Reading an antibody interface on a bacterial DUF4440 domain, one substitution at a time

The target is a DUF4440 domain-containing protein from Bacteria, and the binder is an antibody Fv, a heavy and a light variable domain. The surface it covers is built around an alanine-rich helix that runs into a proline-containing loop, flanked by part of a second helix, a nearby loop and the edge of some strands. Much of it is greasy, but exposed backbone, acids and arginines lie around the rim. Both the structures and the rankings here are computer predictions, based on a model's own score for the interface; nothing has been measured.

Target sequence: MTVFDQLRRLEPIFHTPAFGRTLDDFARRMTDDYWEVGASGTRYGRAEILAHLAASPPVDAGQAGWALSEAGIAELGGGTYLFTYALTQGGRRTRRATLWVRAGDDWQIRYHQGTLCGRASSSQL

Starting design, heavy then light: VH: QVQLVQSGAEVKETGESLNISCKVSGNSFTNYFISWVRQMPGNGLEWMGRIFPKLSVINYRPSFQGHVTISADKSTSTAYLQWRSLKASDTAMYYCARRRPYFGYGTTITPDSDIWGQGTMVTVSS VL: EIVMTQSPLTLPVTPGAPASISCRSSQSLLDDYGFSGVDWYLQKPGQSPQLLIYLDSNRFSGVPDRFSGSGSGTDFTLKISRVEAEDVGVYYCMQSSGLHDFGQGTRLEIK

Modelled complex:
């Protein structure tokens, strides 16, 4: 299985069975210095992400009907990969970037950023 | 059985400090969110913020950030709400509430536990 | 910070009649992680708030089945099929995606 196929099964992060199902699973998927910027522009540290996920109902991307498109990968060296895609969640469309690092035979996230595309309203767009 | 017992009513003057408490019975403290909710006289509920003691993460509603401090003591299963300098507008009933997280260590559940303290009335005179 | 707007603010109801309370969010409740949800609380006179409905439509344990919730997008509704005297109090919606924001409350009164 290619690196692309391996990472595609893990994305969208926090929302696929392969990524994890529990806070412990999520913690193991994240480097100690993980941080991110959400689609809102909000910066989250590792502990803040885990607490936020704990405060929210779980969402499986497949069951929620989210659409992932335009996926791409770039090898950055040292077992580090940039995985990029577009994500549609109901009426919201974002562009996503995840920095993945190899951890033995598995993967951890080092950084993630969501960027809100132009706001869709009803059928106007 | 699980109870959230808040400290007693307070009558204070503007400029004084105050620390009110919310003690959770049993050993169900660190894996739950503890929120603070304000209700000014004759008004509705306002969510102020919460703490997740397991991870020591505190979130404030932006309008309360910098005005109050939320903290917890895991060894006594007690959450705190603190003011450095009270204002007359701080006169209100303050509730603590406990809620089970959707993702706990080893569990993913819906909120089947939502328990509130009895409230602490704080009266601040000028 | 999301504004939750309830309507009506005061709801006088004849005993046994249905009641409907609406709650509208100022923006989509979809947060950075794709979560959204509205909870409904009742505060009976002289009591602490109690949870009625969570995640839009799920009744909390022990809540009578005359209470139901629904919603989509930015519009959410609490319904009481037959109002009883014990239902008197103030009803609040609260968005539960990430941080929390209460609506201003709806006072249900018996006529």

Residues are numbered sequentially along each chain. On the heavy chain, F33, F52, L55 and V57 cover the target's helix from A47 to A55, while the CDR-H3 residues P101, Y102, F103 and Y105 reach the end of that helix, the loop after it, and L23 and D24. On the light chain, CDR-L1 does most of the work: D32 and Y33 reach the strands and F35 the proline loop. Each variant below is compared with the current lead, the best design so far.

Heavy F33V, in CDR-H1, ranks worse, and the starting design remains the lead. F33 packs against target A54 and A55, and V33 touches the same two alanines. Valine is smaller and has no ring, so it probably fills the space over them less well. Heavy F52 gains a contact with target L23, without rescuing the ranking.

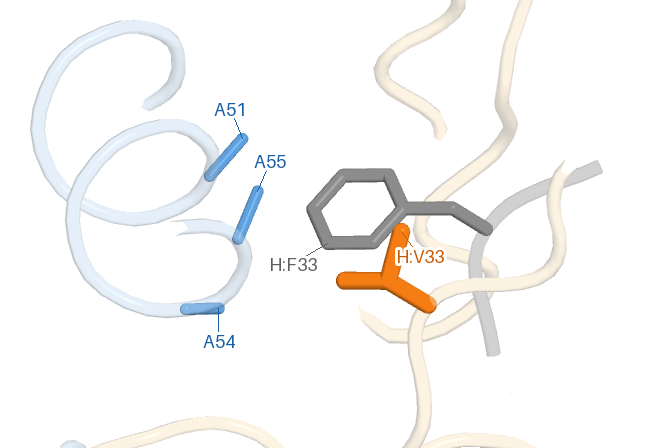
Heavy F33V in close-up, with the old side chain gray, the new one orange, and target residues A51, A54 and A55 blue. In every panel, a dashed line is a polar contact in that particular model; a bond that most other predictions lack is treated as absent in the text.

Light Y33T, in CDR-L1, ranks far worse and is not kept. Y33 sits among target F14, E36, Y44, I49, H52 and L53, hydrogen-bonding to E36 through its side chain and to H15 through its backbone. T33 holds none of these steadily, and the whole predicted pose shifts. A likely reason is that threonine is too small to replace a large aromatic side chain.

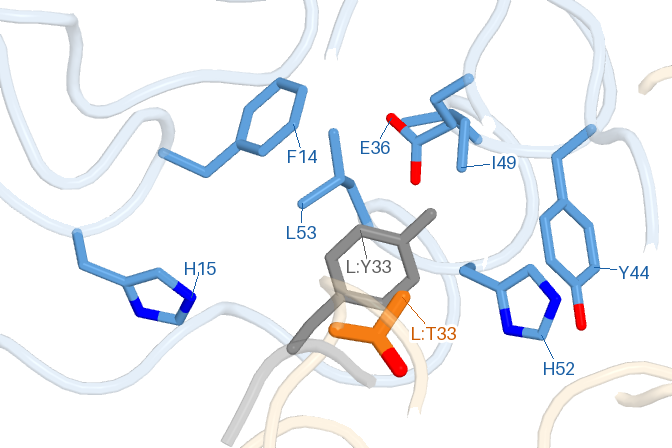
Light Y33T, shown with target residues F14, H15, E36, Y44, I49, H52 and L53.

Heavy Y102L, in CDR-H3, ranks far worse, so the lead stands. Y102 pairs backbone to backbone with target A54 and lays its side chain on A55, S56 and P57. With L102 the model never settles on a trustworthy placement, so there are no new contacts to interpret. Leucine is greasy but not aromatic, which suggests that grease alone is not enough here.

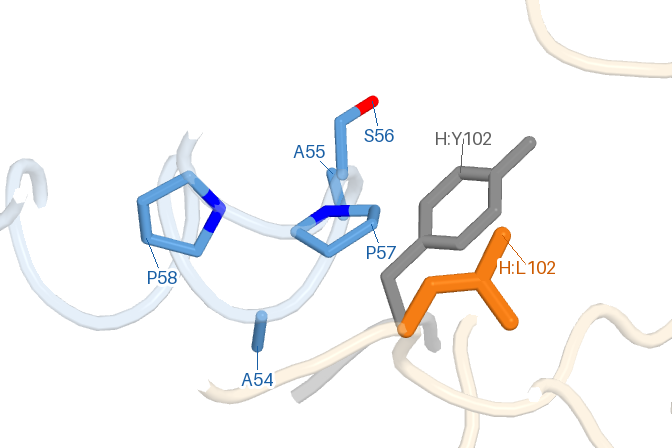
Heavy Y102L, shown with target residues A54, A55, S56, P57 and P58.

Heavy F103R, also in CDR-H3, ranks far better and becomes the current lead. F103 packs on target L23, F26 and P58. R103 still packs on F26 and P58, adds L53, and its side chain hydrogen-bonds to the backbone of L53 and S56; its own backbone pairs with that of A54. Neighbors G104 and G106 also gain backbone hydrogen bonds, to L23 and D24. Arginine is long and polar at its tip, so it can plausibly cover greasy residues and still satisfy exposed backbone.

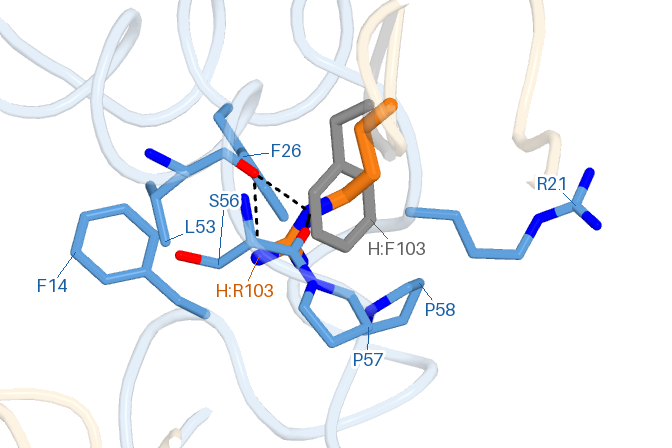
Heavy F103R, shown with target residues F14, R21, F26, L53, S56, P57 and P58.

Heavy P101R, two positions earlier in the loop, ranks better and is carried forward together with R103. P101 packs on target A54, and so does R101. The other changes are small and lie elsewhere: heavy T108 now touches target R21, R103 regains L23, and F33 trades A54 for A51. These contacts do not clearly explain the gain.

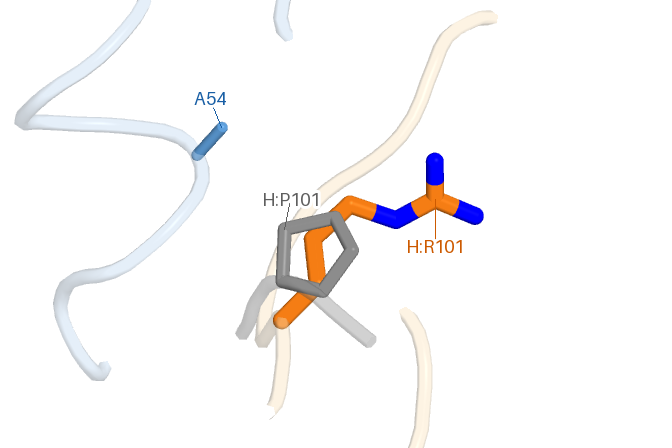
Heavy P101R, shown with target residue A54.

Heavy R103F puts phenylalanine back at 103 while keeping R101, and it ranks worse; the lead keeps its arginine. R103 packs on target L23, F26 and P58 and hydrogen-bonds to the backbone around L53, A54 and S56. F103 makes no steady contact at all, and heavy Y105 swings from L23 and D24 toward R21 and D60. The loss fits the idea that this spot rewards a side chain able to hydrogen-bond.

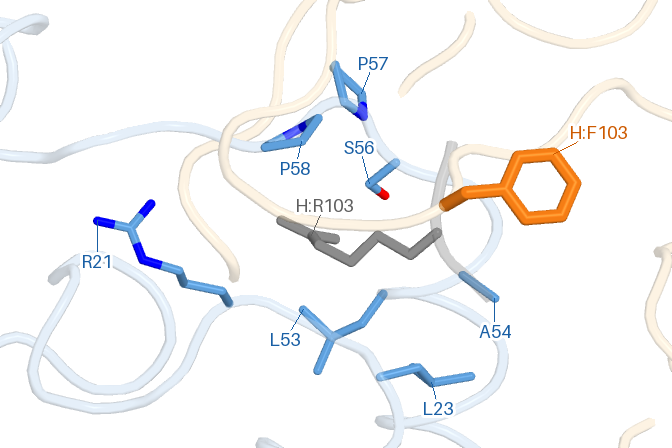
Heavy R103F, shown with target residues R21, L23, L53, A54, S56, P57 and P58.

Light F35Y, in CDR-L1, ranks about the same, so the lead does not change. F35 packs on target H15, H52, L53, S56, P57 and V59, and Y35 packs on exactly the same residues. The two rings are nearly the same size, and the added hydroxyl finds no partner among the predicted contacts.

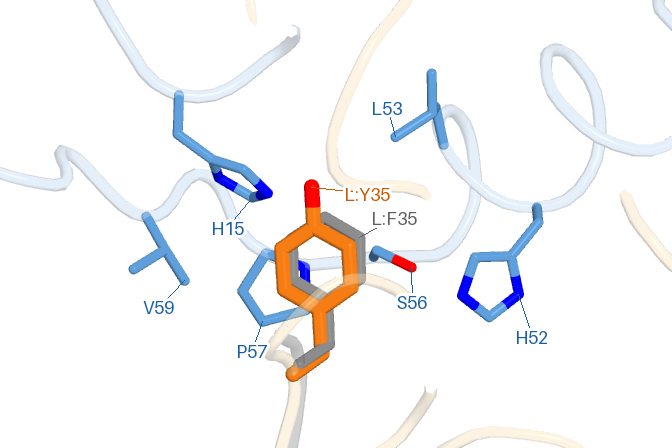
Light F35Y, shown with target residues H15, H52, L53, S56, P57 and V59.

Heavy G106N, in CDR-H3, leaves the ranking essentially unchanged and is not adopted. G106 offers a backbone hydrogen bond to target D24. N106 only grazes T22 and D24, but the backbone of neighboring Y105 takes up hydrogen bonds to those same two residues, which may balance the loss.

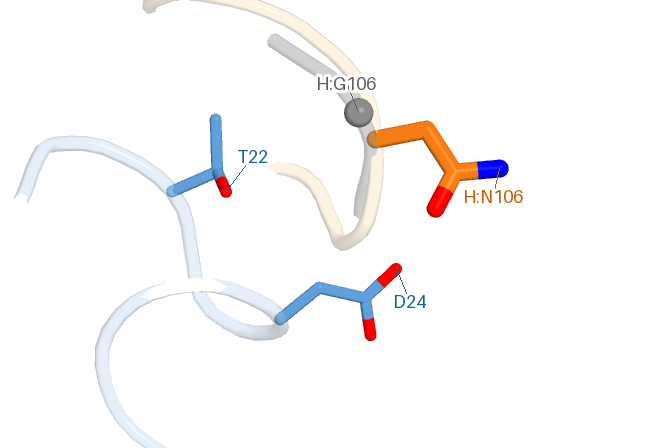
Heavy G106N, shown with target residues T22 and D24.

Light D32S, in CDR-L1, ranks worse, and the lead stays put. The side chain of D32 hydrogen-bonds to target S40 and Y44 and to the backbone of A39 and S40, and it packs on G38. S32 keeps none of that, leaving only a backbone hydrogen bond to R96. Serine is polar but shorter and uncharged, so it probably cannot stand in for the acid.

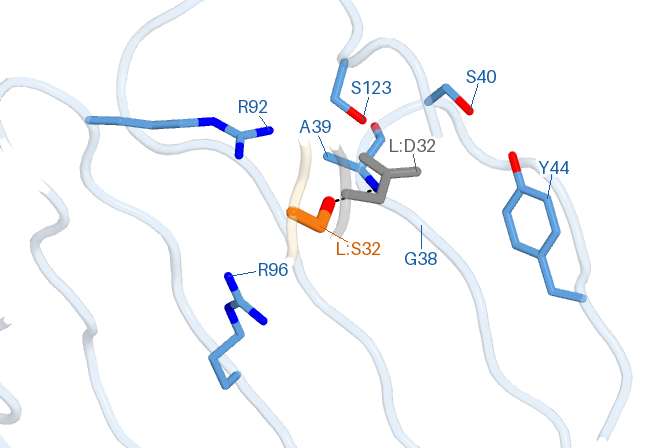
Light D32S, shown with target residues G38, A39, S40, Y44, R92, R96 and S123.

Heavy G106H comes out level with the current lead, which is retained. In place of glycine's backbone hydrogen bond to target D24, H106 makes one to the same residue through its side chain, and the backbone of Y105 again bonds to T22 and D24. One polar link is exchanged for others, consistent with an even result.

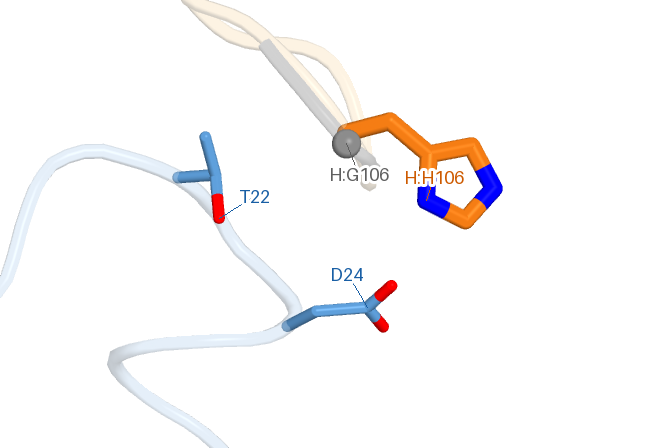
Heavy G106H, shown with target residues T22 and D24.

Heavy Y102R ranks far worse and is dropped. Y102 pairs with the backbone of target A54 and packs on A55, S56 and P57; R102 merely brushes A55 and P57. The pose shifts, and heavy R101 and R103 lose packing on A54, L23 and F26. Like leucine, arginine lacks an aromatic ring, the simplest feature that both failed replacements have in common.

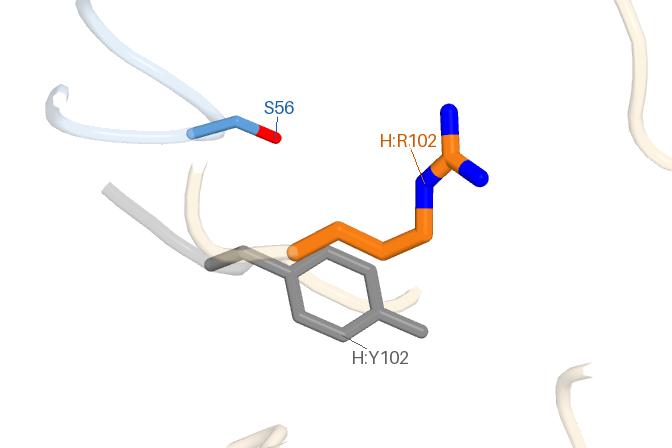
Heavy Y102R, with the old binder laid onto the new pose and target residue S56 drawn.

Light L55I, in CDR-L2, ranks about the same, leaving the lead as it is. L55 packs on target P57, and I55 does likewise. The two side chains are equally greasy and alike in size, so little change is expected. Elsewhere, heavy R103 gains a hydrogen bond to the backbone of R21 while light F35 loses H15.

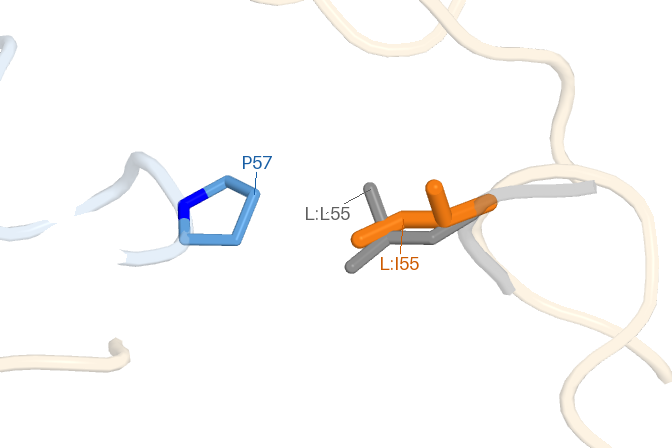
Light L55I, shown with target residue P57.

Light S97T, in CDR-L3, makes no real difference to the ranking, and the lead is kept. Neither S97 nor T97 has a steady contact with the target, so the position appears to be a bystander.

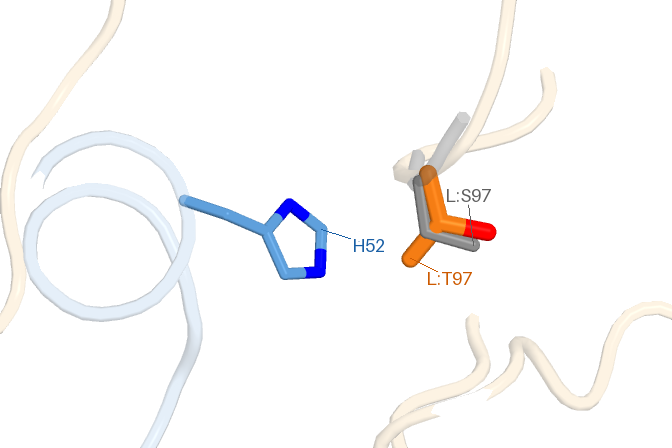
Light S97T, shown with target residue H52.

Light D32A ranks far worse and is set aside. The acid's bonds to target S40, Y44 and the backbone of A39 and S40 vanish; A32 packs on R92 and keeps only a backbone hydrogen bond, to Q89. Alanine's side chain cannot hydrogen-bond at all, which probably explains much of the loss. Several heavy-chain contacts around A54 also rearrange.

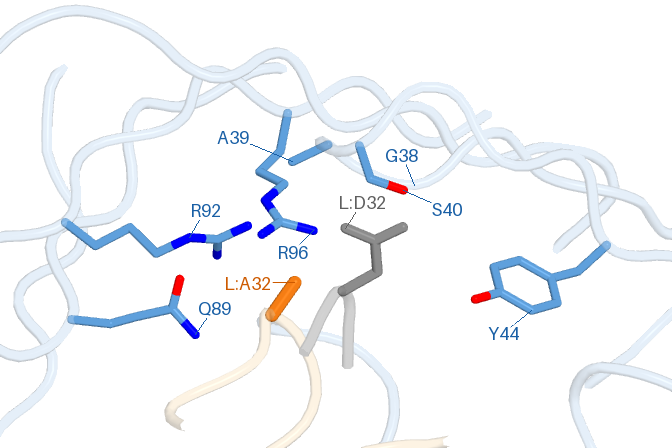
Light D32A, shown with target residues G38, A39, S40, Y44, Q89, R92 and R96.

Heavy G106E ranks worse, so glycine stays. The backbone hydrogen bond from G106 to target D24 is gone, and E106 finds no steady contact of its own. Like charges repel, and an acid placed near D24 is a plausible cause. Heavy R103 also loses its packing on L23 and F26 and its bond to the backbone of L53.

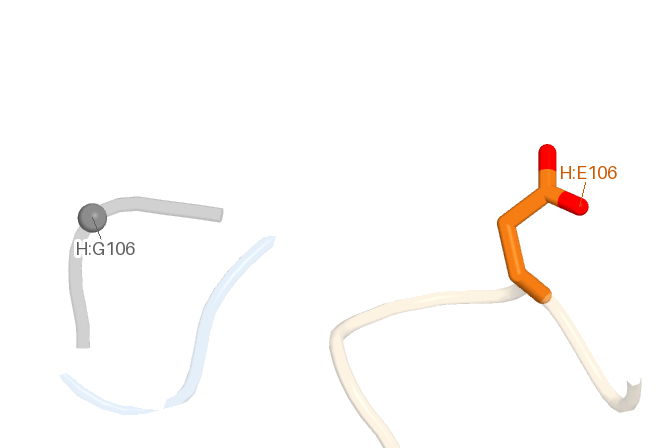
Heavy G106E, with the old binder laid onto the new pose; no target residue is close enough to be drawn.

Heavy F52R, in CDR-H2, ranks far worse, and the lead holds. F52 packs on target A51 and A54. R52 instead forms a salt bridge with D24, but the pose shifts: heavy F33 and L55 both come away from A51, and V57 from A47. The new charge pair apparently does not repay the greasy packing given up on the helix.

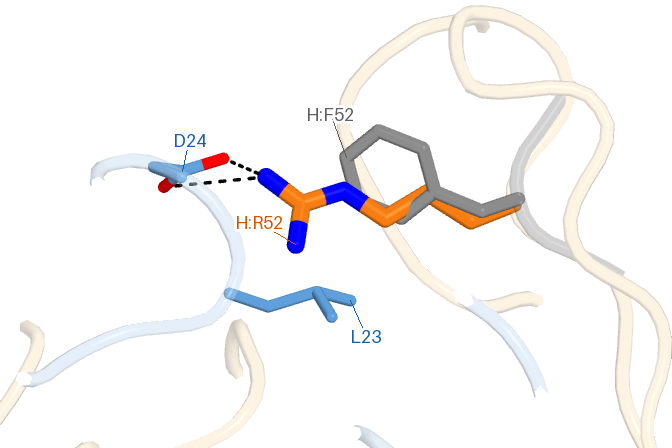
Heavy F52R, with the old binder laid onto the new pose and target residues L23 and D24 drawn.

Heavy Y105D, in CDR-H3, ranks about the same and does not replace the lead. Y105 packs on target L23 and D24. D105 swaps that packing for backbone hydrogen bonds to T22, L23 and D24, while G106 loses its own to D24. The exchange looks roughly even.

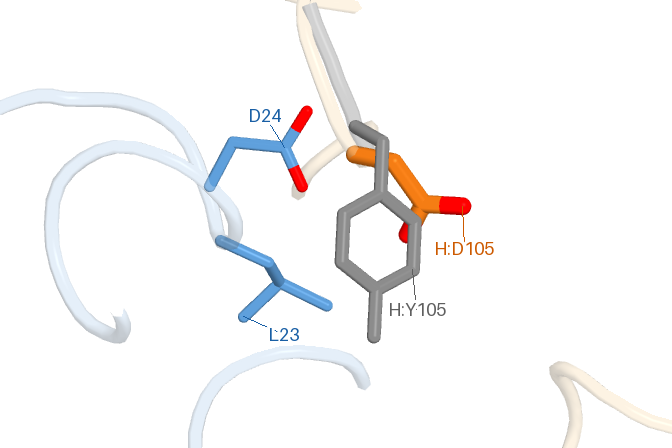
Heavy Y105D, shown with target residues L23 and D24.

The best design is therefore the starting antibody with heavy F103R and P101R, and it is predicted to rank far better than the start.

Final design, heavy then light: VH: QVQLVQSGAEVKETGESLNISCKVSGNSFTNYFISWVRQMPGNGLEWMGRIFPKLSVINYRPSFQGHVTISADKSTSTAYLQWRSLKASDTAMYYCARRRRYRGYGTTITPDSDIWGQGTMVTVSS VL: EIVMTQSPLTLPVTPGAPASISCRSSQSLLDDYGFSGVDWYLQKPGQSPQLLIYLDSNRFSGVPDRFSGSGSGTDFTLKISRVEAEDVGVYYCMQSSGLHDFGQGTRLEIK

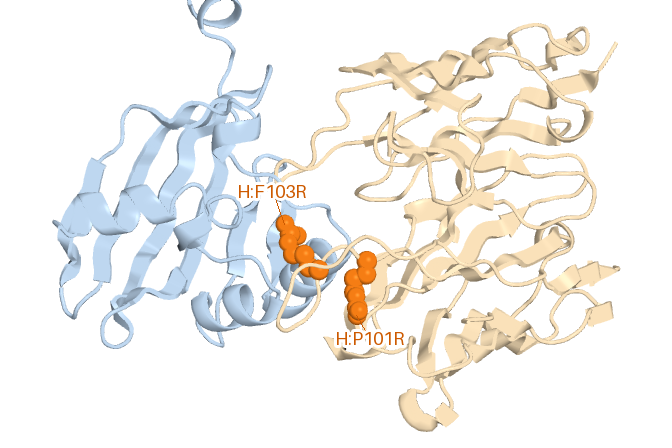
The whole final complex, target pale blue and binder pale orange, with the side chains that differ from the start as orange spheres.

What does this target want from a binder? The predictions favor greasy side chains over the alanine-rich helix: an aromatic at heavy 33 and 52, helped by heavy L55 and V57, which were never varied. Valine at 33 is a modest step down, and arginine at 52 a severe one. At the end of that helix, heavy 102 should stay tyrosine, since neither leucine nor arginine replaces it. Heavy 103 is the clearest opening for arginine, which is favored over phenylalanine both before and after P101R. Arginine at 101 also helps, for reasons the contacts leave open.

On the light chain, keep the acid at 32, facing S40, Y44 and nearby backbone, and the large aromatic at 33, reaching E36 and the pocket around it. Position 35 accepts either phenylalanine or tyrosine, and 55 either leucine or isoleucine. Near D24, heavy 106 tolerates glycine, asparagine or histidine but not glutamate, though an acid at 105 is no worse than tyrosine. Above all, avoid shrinking the central aromatics or giving up packing on the helix for a single new charge pair.